User: The target is an iron-binding CDGSH-type zinc finger domain protein from Gemmatimonadetes: MTANGCIVHCGGDGPLLVRSPLRVRTAGAEDGIAKPKAALCRCGKSANKPFCDGAHRDIEFRAAGPIDTSRATSESESESEAAAPSGEEAGEAVVTAHANGPLHFDGVVEISGEGHEGSARFRQPWLCRCGASSNKPFCDGSHKEIGFEAEGL

The starting binder is a nanobody: QVQLQESGGGLVQPGGSLRLSCAASGDISNIYTMGWYRQAPGHQRELVAVKYSGGMTYYTESVKGRFTISRDNARKMVYLQMNSLKPEDTAVYYCNAEDENFYYYNSEEYDYWGQGTQVTVSS

Here is the predicted structure of the unmutated complex.
């Protein structure tokens, strides 16, 4: 059994849906909280960050669109580190919510999105949780420009 | 609504084995994960093992190689075979099932829990 990657689905105009085992590190939980799956806030407005609480619906958050695959891992690395749930044992991905900043995923992450065919794999991606990135789901530094404030590590 | 009933807990010597069973009733068509958590005295409840609907499994590091989770969808059962038990495995073990619909994370309607079964590994 080798490490399985993390599986993330970008639910259209909603949260990051992690469909595989993860450990979430954030303020007050520096060692992380193990979860079998999670919905993570990317709209910037959850009262329960880093977790989704539905606020994206109240603010009419928009994030649909194609996923930029220009930084995806190579095909050979992707094949050797395939994250598909194959019936084998999964490893846990470590996700860190950085103070006033993005989510960092430690590992190989398969990312898919509503309105985008297939998926692509990314090594140690930084994913937006402030709601303002022009390259969603990826962080582009917009959290600094909008003065995003959120507890984290 | 899903209801969960555990069985199989008990007292066992170090190095021994137990098999926990969890019977589900109700409509499980939307259940994505079934698995086990445990809570030792003075500790928070922790995830132990999970079986995903697609067949993927997860085990916390301290139980890898000793515990095996399996699922029988026809009988609506999930099992935890616990081998080479250690005193630090002493805890109340809870069966858990979680719905595929992520939007219910803000609602207690999507998490289902059993009542718990005590596992005690005597020293």

Where do they meet?

Advisor: Mostly at target loops. Binder Tyr32 in CDR1, along with CDR3, engages target Arg19 and Lys37. CDR2 covers target Pro21 and Pro36 and pairs with the backbone of Glu88 and Ala90. Numbering is sequential along each chain, not an antibody scheme. All complexes here are modeled, and the binding outcomes are predictions drawn from them.

User: What happens with Val50Ala, Tyr52Gly and Tyr103His in the binder?

Advisor: Val50 and Tyr52 rest on target Pro36. Tyr52 also hydrogen-bonds to its backbone and touches Pro21, while Tyr103 grazes target Arg57. The mutant ranks far worse and has no reliable pose. Stripping the cover from the prolines is a plausible cause, though the mutations are not separated.

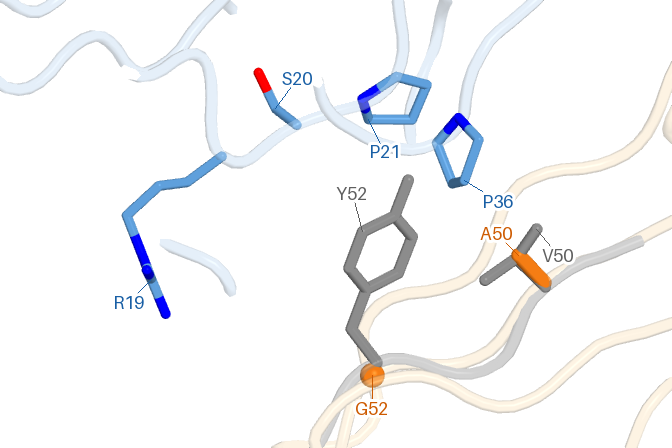
Tyr52Gly and Val50Ala overlaid near target Pro21 and Pro36, with old side chains gray, new ones orange and target residues blue. The close-ups each come from a single predicted structure, whose polar contacts are dashed; some don't hold up in repeat predictions, and the text doesn't count them.

User: And Glu98Tyr alone?

Advisor: Glu98 lies against target Lys37 and forms a salt bridge with it. The calculation strongly disfavors the mutation and settles on no clear placement. Either the lost charge or the bulky ring could be responsible.

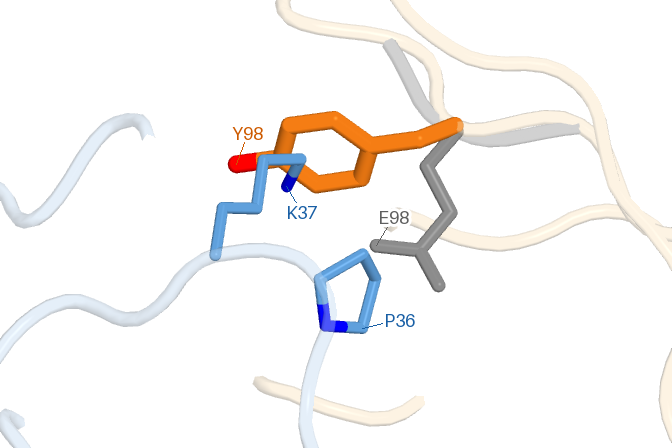
Glu98Tyr overlaid near target Pro36 and Lys37.

User: What about Asn101Asp?

Advisor: Asn101, in CDR3, has no lasting contact with the target. This mutant ranks better and becomes the parent sequence. The aspartate has no steady partner either, so direct contacts do not explain the gain.

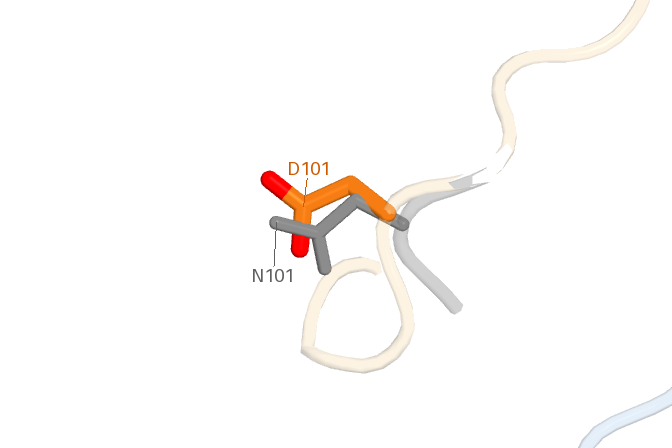
Asn101Asp, with no target residue close enough to draw.

User: How do Tyr58Trp, Phe102Tyr, Tyr103Ile and Tyr105Asp fare?

Advisor: Tyr58 touches target Pro21 and hydrogen-bonds to Glu92. In CDR3, Phe102 covers target Leu17 and Arg19, Tyr103 brushes Arg57, and Tyr105 lies on a target patch including Pro15, Asp53 and His56. The combination ranks far worse, without a dependable pose. Disturbing several aromatic contacts at once may be too much.

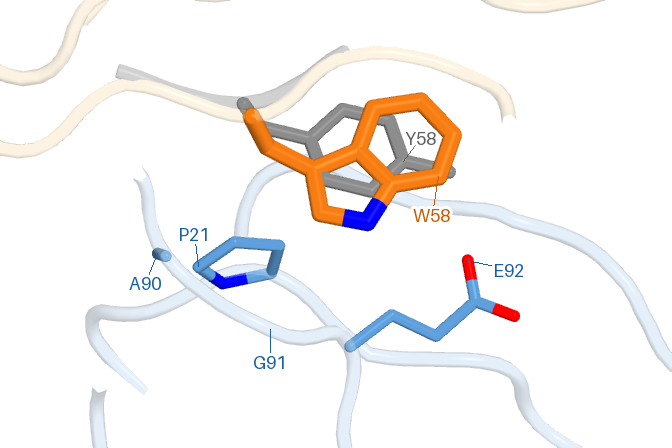
Tyr58Trp overlaid near target Pro21 and Glu92.

User: What of Tyr32His, Tyr52Glu, Gly54Asp and Phe102Leu?

Advisor: Tyr32 hydrogen-bonds to the backbone of target Arg19, Tyr52 covers the prolines, and Phe102 meets target Leu17 and Arg19. Gly54 has no regular partner. The mutant is heavily disfavored. The binder docks differently, with Glu52 pairing with target Arg19, Asp54 bonding to target His9, His32 grazing target Arg57 and Leu102 disengaged. These polar contacts apparently cannot replace the aromatic ones.

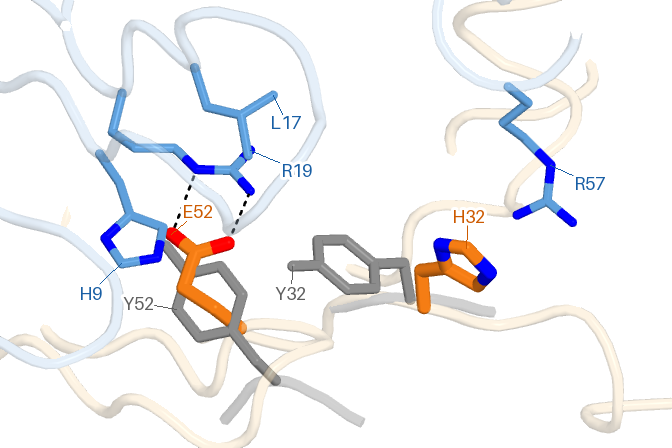
Tyr52Glu and Tyr32His near target His9, Arg19 and Arg57, with the old binder superimposed.

User: And Thr57Pro, Phe102Arg and Asn106Arg?

Advisor: Thr57 pairs backbone to backbone with target Glu88 and Ala90. Phe102 rests on target Leu17 and Arg19, and Asn106 bonds to the backbone of target Ala39 and touches Phe51. This ranks far worse, and no convincing complex emerges. Proline lacks the amide hydrogen used in backbone pairing, and Arg102 might repel target Arg19.

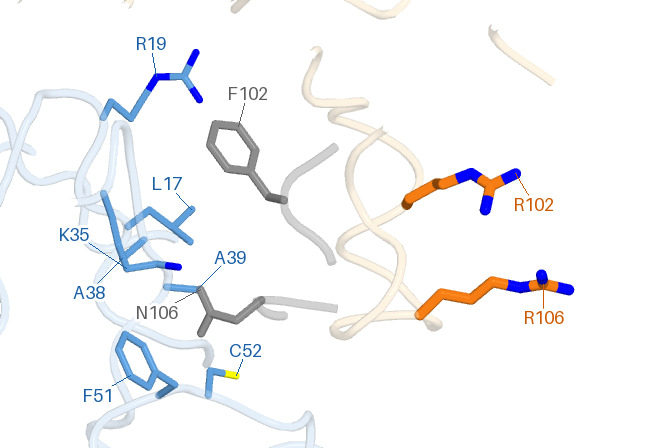
Phe102Arg and Asn106Arg overlaid near target Leu17, Arg19, Ala39 and Phe51.

User: What do Asp99Ala, Phe102Tyr and Tyr105Leu do in CDR3?

Advisor: Asp99 skims target Lys37, Phe102 covers target Leu17 and Arg19, and Tyr105 occupies the patch around target His56. The mutant ranks worse. Ala99 gains a backbone hydrogen bond to Lys37, but Tyr102 and Leu105 hold no steady contacts, and binder Met56 leaves target Pro21. The lost packing probably outweighs the new bond.

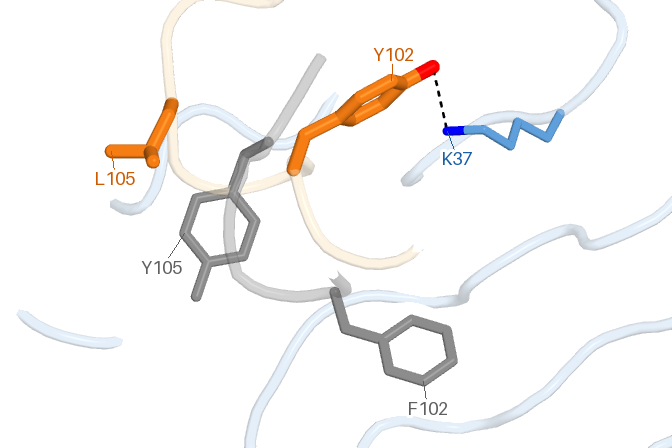
Tyr105Leu and Phe102Tyr with target Lys37 and the old binder superimposed.

User: How about Met56Thr?

Advisor: Met56, in CDR2, nestles against target Ser20, Pro21 and Ala90. The mutation is strongly disfavored. The pose shifts, leaving Thr56 just brushing target Glu114 and Gly115. In this sequence, the shorter side chain may be unable to hold the loop in place.

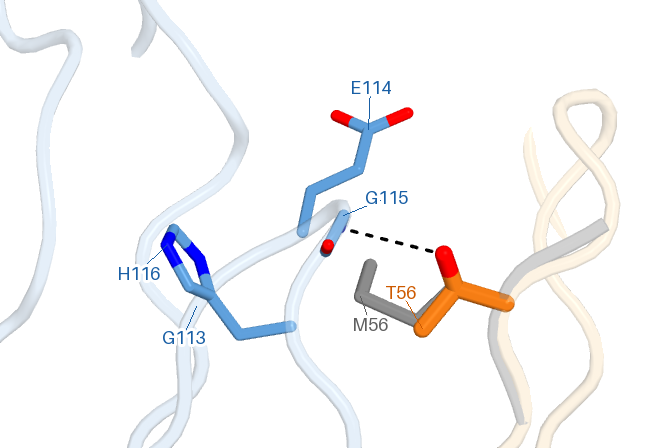
Met56Thr near target Glu114 and Gly115, with the old binder superimposed.

User: And Tyr32Leu, Thr33Val, Gly54Pro and Tyr58Asn?

Advisor: Tyr32 engages target Arg19 and Lys37, and Tyr58 target Pro21 and Glu92. Thr33 grazes target Pro36, while Gly54 has no stable contact. The mutant ranks far worse, its placement unresolved. Losing both tyrosines is a likely cause, though proline could also distort CDR2.

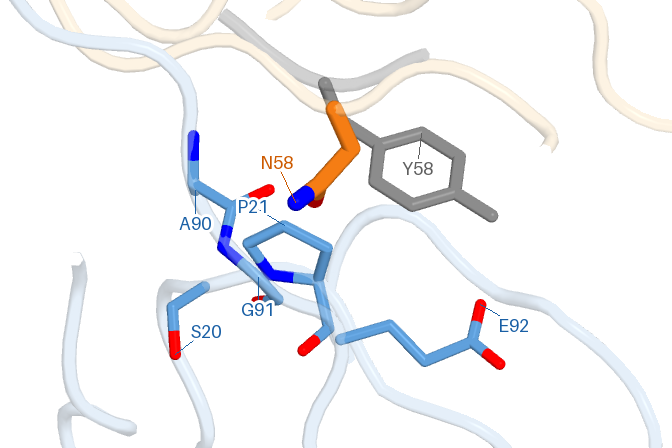
Tyr58Asn overlaid near target Pro21 and Glu92.

User: What about Glu98Asn?

Advisor: This replaces the glutamate salt-bridged to target Lys37. It ranks about the same, and the parent sequence is kept. Asn98 still lies against the lysine, suggesting that the charge is dispensable and that tyrosine's problem is size.

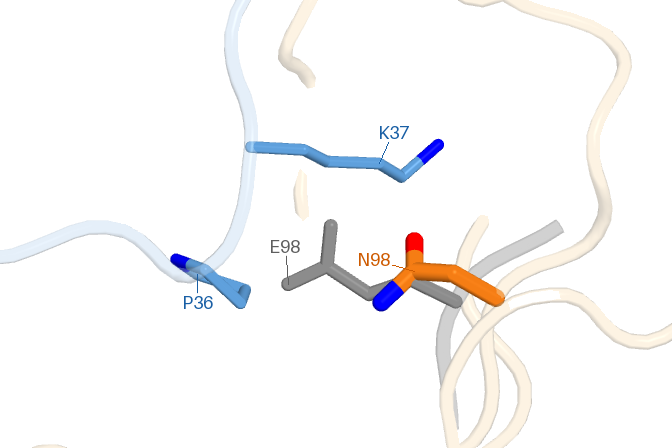
Glu98Asn beside target Pro36 and Lys37.

User: How do Tyr32Phe, Tyr52Glu and Tyr103Leu compare?

Advisor: Tyr32 and Tyr52 bond to the target backbone at Arg19 and Pro36, respectively, and Tyr103 skims target Arg57. The calculation disfavors this set. In a different pose, Glu52 bonds to target His9, while Phe32 and Leu103 make only glancing contacts. The two backbone-bonding hydroxyls may help fix the original orientation.

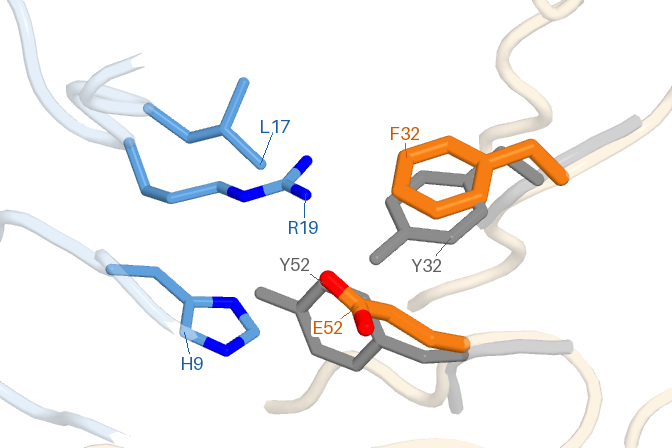
Tyr52Glu and Tyr32Phe near target His9, Leu17 and Arg19, with the old binder superimposed.

User: And Tyr32Trp, Tyr52Met, Tyr58Asn and Tyr59Arg?

Advisor: These tyrosines contact target Arg19, Pro36, Glu92 and Glu89, respectively, among others. The mutant ranks far worse and yields no trustworthy pose. The replacements probably cannot reproduce the tyrosines' mix of flat packing and hydrogen bonding.

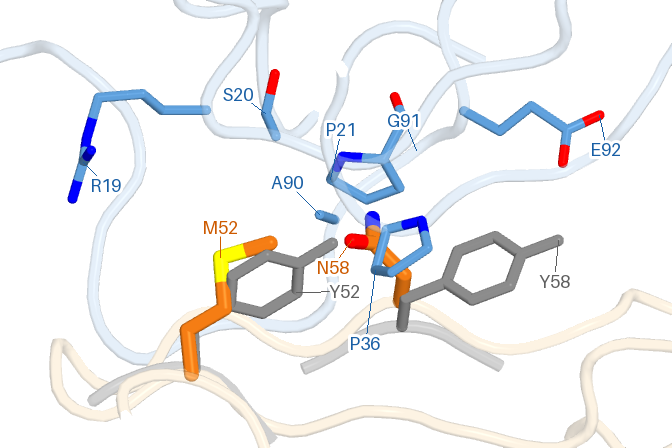
Tyr52Met and Tyr58Asn overlaid near target Pro21, Pro36 and Glu92.

User: What comes of Thr57Ser, Tyr58Asp and Asn106Phe?

Advisor: Thr57 pairs with target Glu88 and Ala90, Tyr58 bonds to target Glu92, and Asn106 meets target Ala39 and Phe51. The result is strongly disfavored. The binder reorients: Ser57 disengages, Asp58 meets target Ile7 and Ser112, and Phe106 lies against target Lys35, Ala38 and Phe51. The acidic target loop may repel an aspartate at binder position 58.

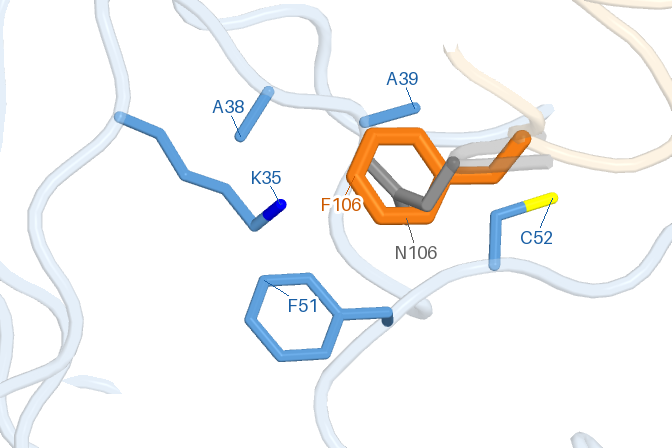
Asn106Phe beside target Lys35, Ala38 and Phe51.

User: And Val50Ile, Tyr52Val, Gly55Asn and Met56Arg in CDR2?

Advisor: Val50, Tyr52 and Met56 together cover target Pro21 and Pro36, and Gly55 brushes target Glu88. This mutant ranks far worse, with no well-defined docking. The reshaped surface probably no longer fits the prolines, but no single mutation can be blamed.

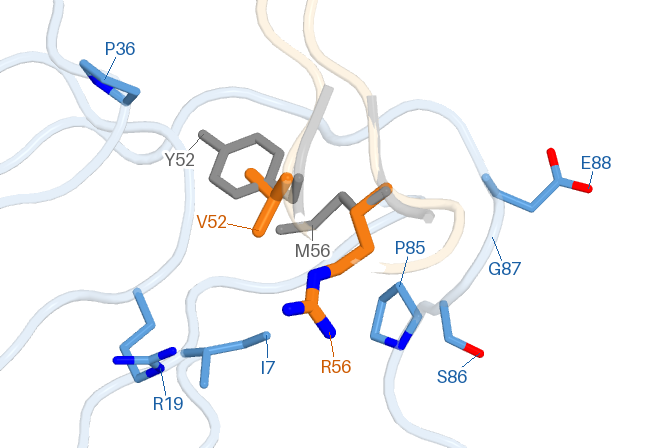
Met56Arg and Tyr52Val overlaid near target Arg19, Pro36 and Pro85.

User: What about Tyr32Asn, Tyr58Ser, Phe102Thr and Asn106Leu?

Advisor: Tyr32 and Phe102 both touch target Arg19, Tyr58 spans target Pro21 and Glu92, and Asn106 bonds to target Ala39. The calculation heavily disfavors the mutant and cannot place it reliably. Small polar side chains presumably leave the three rings' space unfilled.

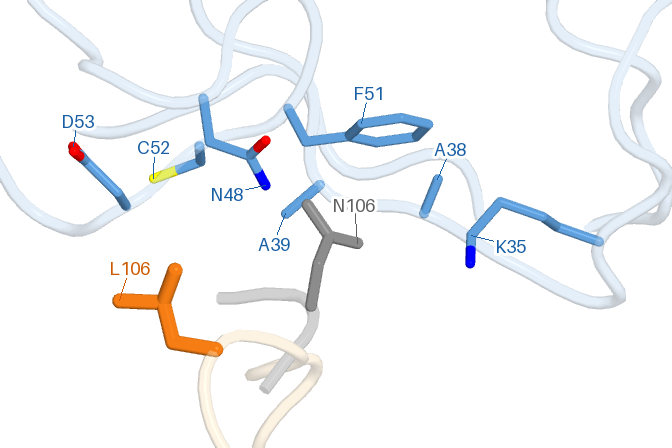
Asn106Leu overlaid near target Ala39 and Phe51.

User: And Tyr52Arg by itself?

Advisor: Tyr52 lies against target Ser20, Pro21 and Pro36, bonding to the Pro36 backbone. The mutant ranks worse. The pose changes, and Arg52 finds no lasting partner. This isolates the tyrosine's value, probably because an aromatic face suits proline rings better than a flexible, charged chain does.

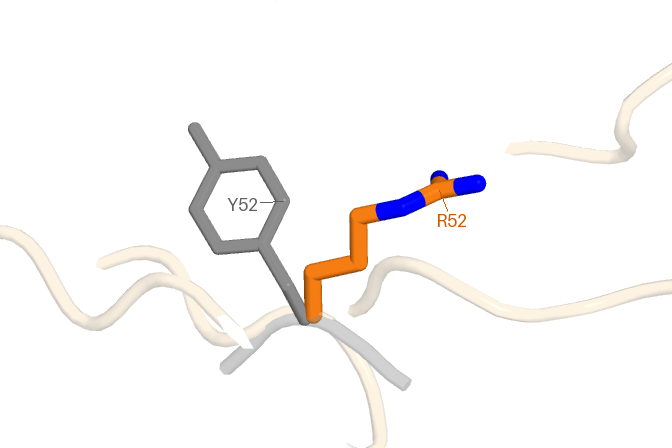
Tyr52Arg with the old binder superimposed and no target residue close enough to draw.

User: How do Asn30Ser, Met56Thr and Glu100Asp fare?

Advisor: Asn30, in CDR1, has no steady partner, Met56 touches target Ser20, Pro21 and Ala90, and Glu100 only grazes target Arg19 in the current model. The calculation favors this mutant, which becomes the parent sequence.

Ser30 remains uninvolved, while Asp100 forms a salt bridge with Arg19. Thr56 hydrogen-bonds to the backbone of target Pro85 and Gly87, as a short hydroxyl side chain readily can. Binder Tyr32, Tyr52 and Thr57 gain contacts with that loop, although Phe102 leaves target Leu17. Since Met56Thr alone ranks far worse, its effect seems to depend on its companions, perhaps with Asp100 steadying the pose.

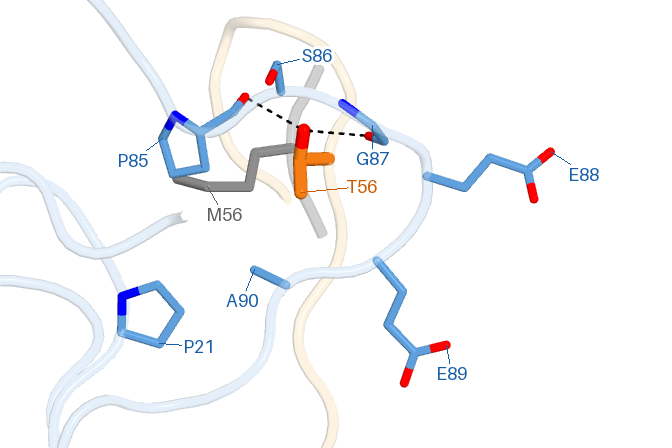
Met56Thr beside target Pro85, Gly87, Glu89 and Ala90.

User: And Ser53Asn, Glu98Asn, Asp99Leu and Tyr110Asp?

Advisor: Ser53 skims target Ala84. Glu98 is salt-bridged to target Lys37, which Asp99 brushes, and Tyr110 has no regular contact. The mutant ranks better, and all four mutations are kept.

Asn53 and Leu99 still make only light contact, and Asn98 stays against Lys37. Asp110 now forms a salt bridge with that lysine, and binder Asp101 gains one with target Arg19, while binder Tyr59 loses target Glu89. Repositioned negative charge in CDR3 may explain the gain, though the individual contributions are unknown.

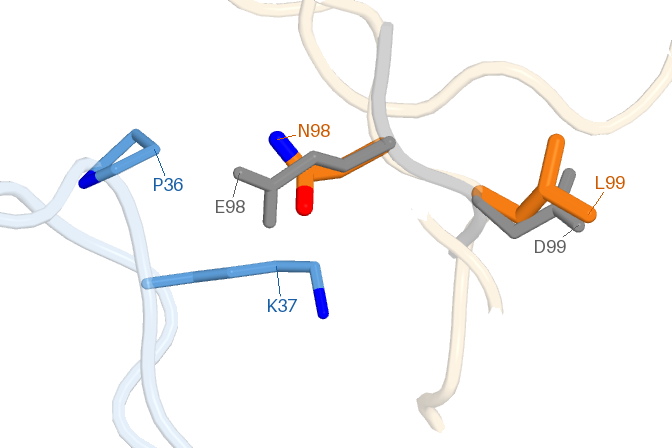
Glu98Asn and Asp99Leu beside target Pro36 and Lys37.

User: Which design is best overall?

Advisor: That last mutant, which carries Asn30Ser, Ser53Asn, Met56Thr, Glu98Asn, Asp99Leu, Glu100Asp, Asn101Asp and Tyr110Asp. It ranks far better than the start, with a confidently predicted interface.

Its sequence is: QVQLQESGGGLVQPGGSLRLSCAASGDISSIYTMGWYRQAPGHQRELVAVKYNGGTTYYTESVKGRFTISRDNARKMVYLQMNSLKPEDTAVYYCNANLDDFYYYNSEEDDYWGQGTQVTVSS

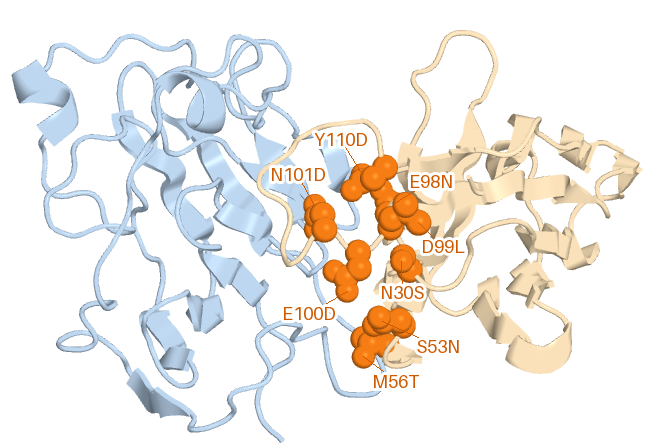
The whole final complex, with the target pale blue, the binder pale orange and side chains that differ from the start as orange spheres.

User: What does this target want from a binder?

Advisor: The predictions favor tyrosines at binder positions 32, 52 and 58, combining hydrogen bonds with packing around target Arg19, Pro21 and Pro36, helped by binder Val50. They also favor keeping Phe102 against target Arg19 and Tyr105 near target His56. Of these, only Tyr52 is tested alone.

The best model holds the target loop from Pro85 to Ala90 through binder Thr56 and the backbone of Thr57, though Thr56 is favored only alongside other mutations. Aspartates at binder positions 100, 101 and 110 complement target Arg19 and Lys37, while position 98 accepts glutamate or asparagine.

The calculations argue against a bulky ring at 98 and arginine at 52, and against combinations that strip the interface aromatics, put proline into CDR2 or place acids at 52 or 58. New contacts gained by moving the binder out of its pose consistently come with a worse rank.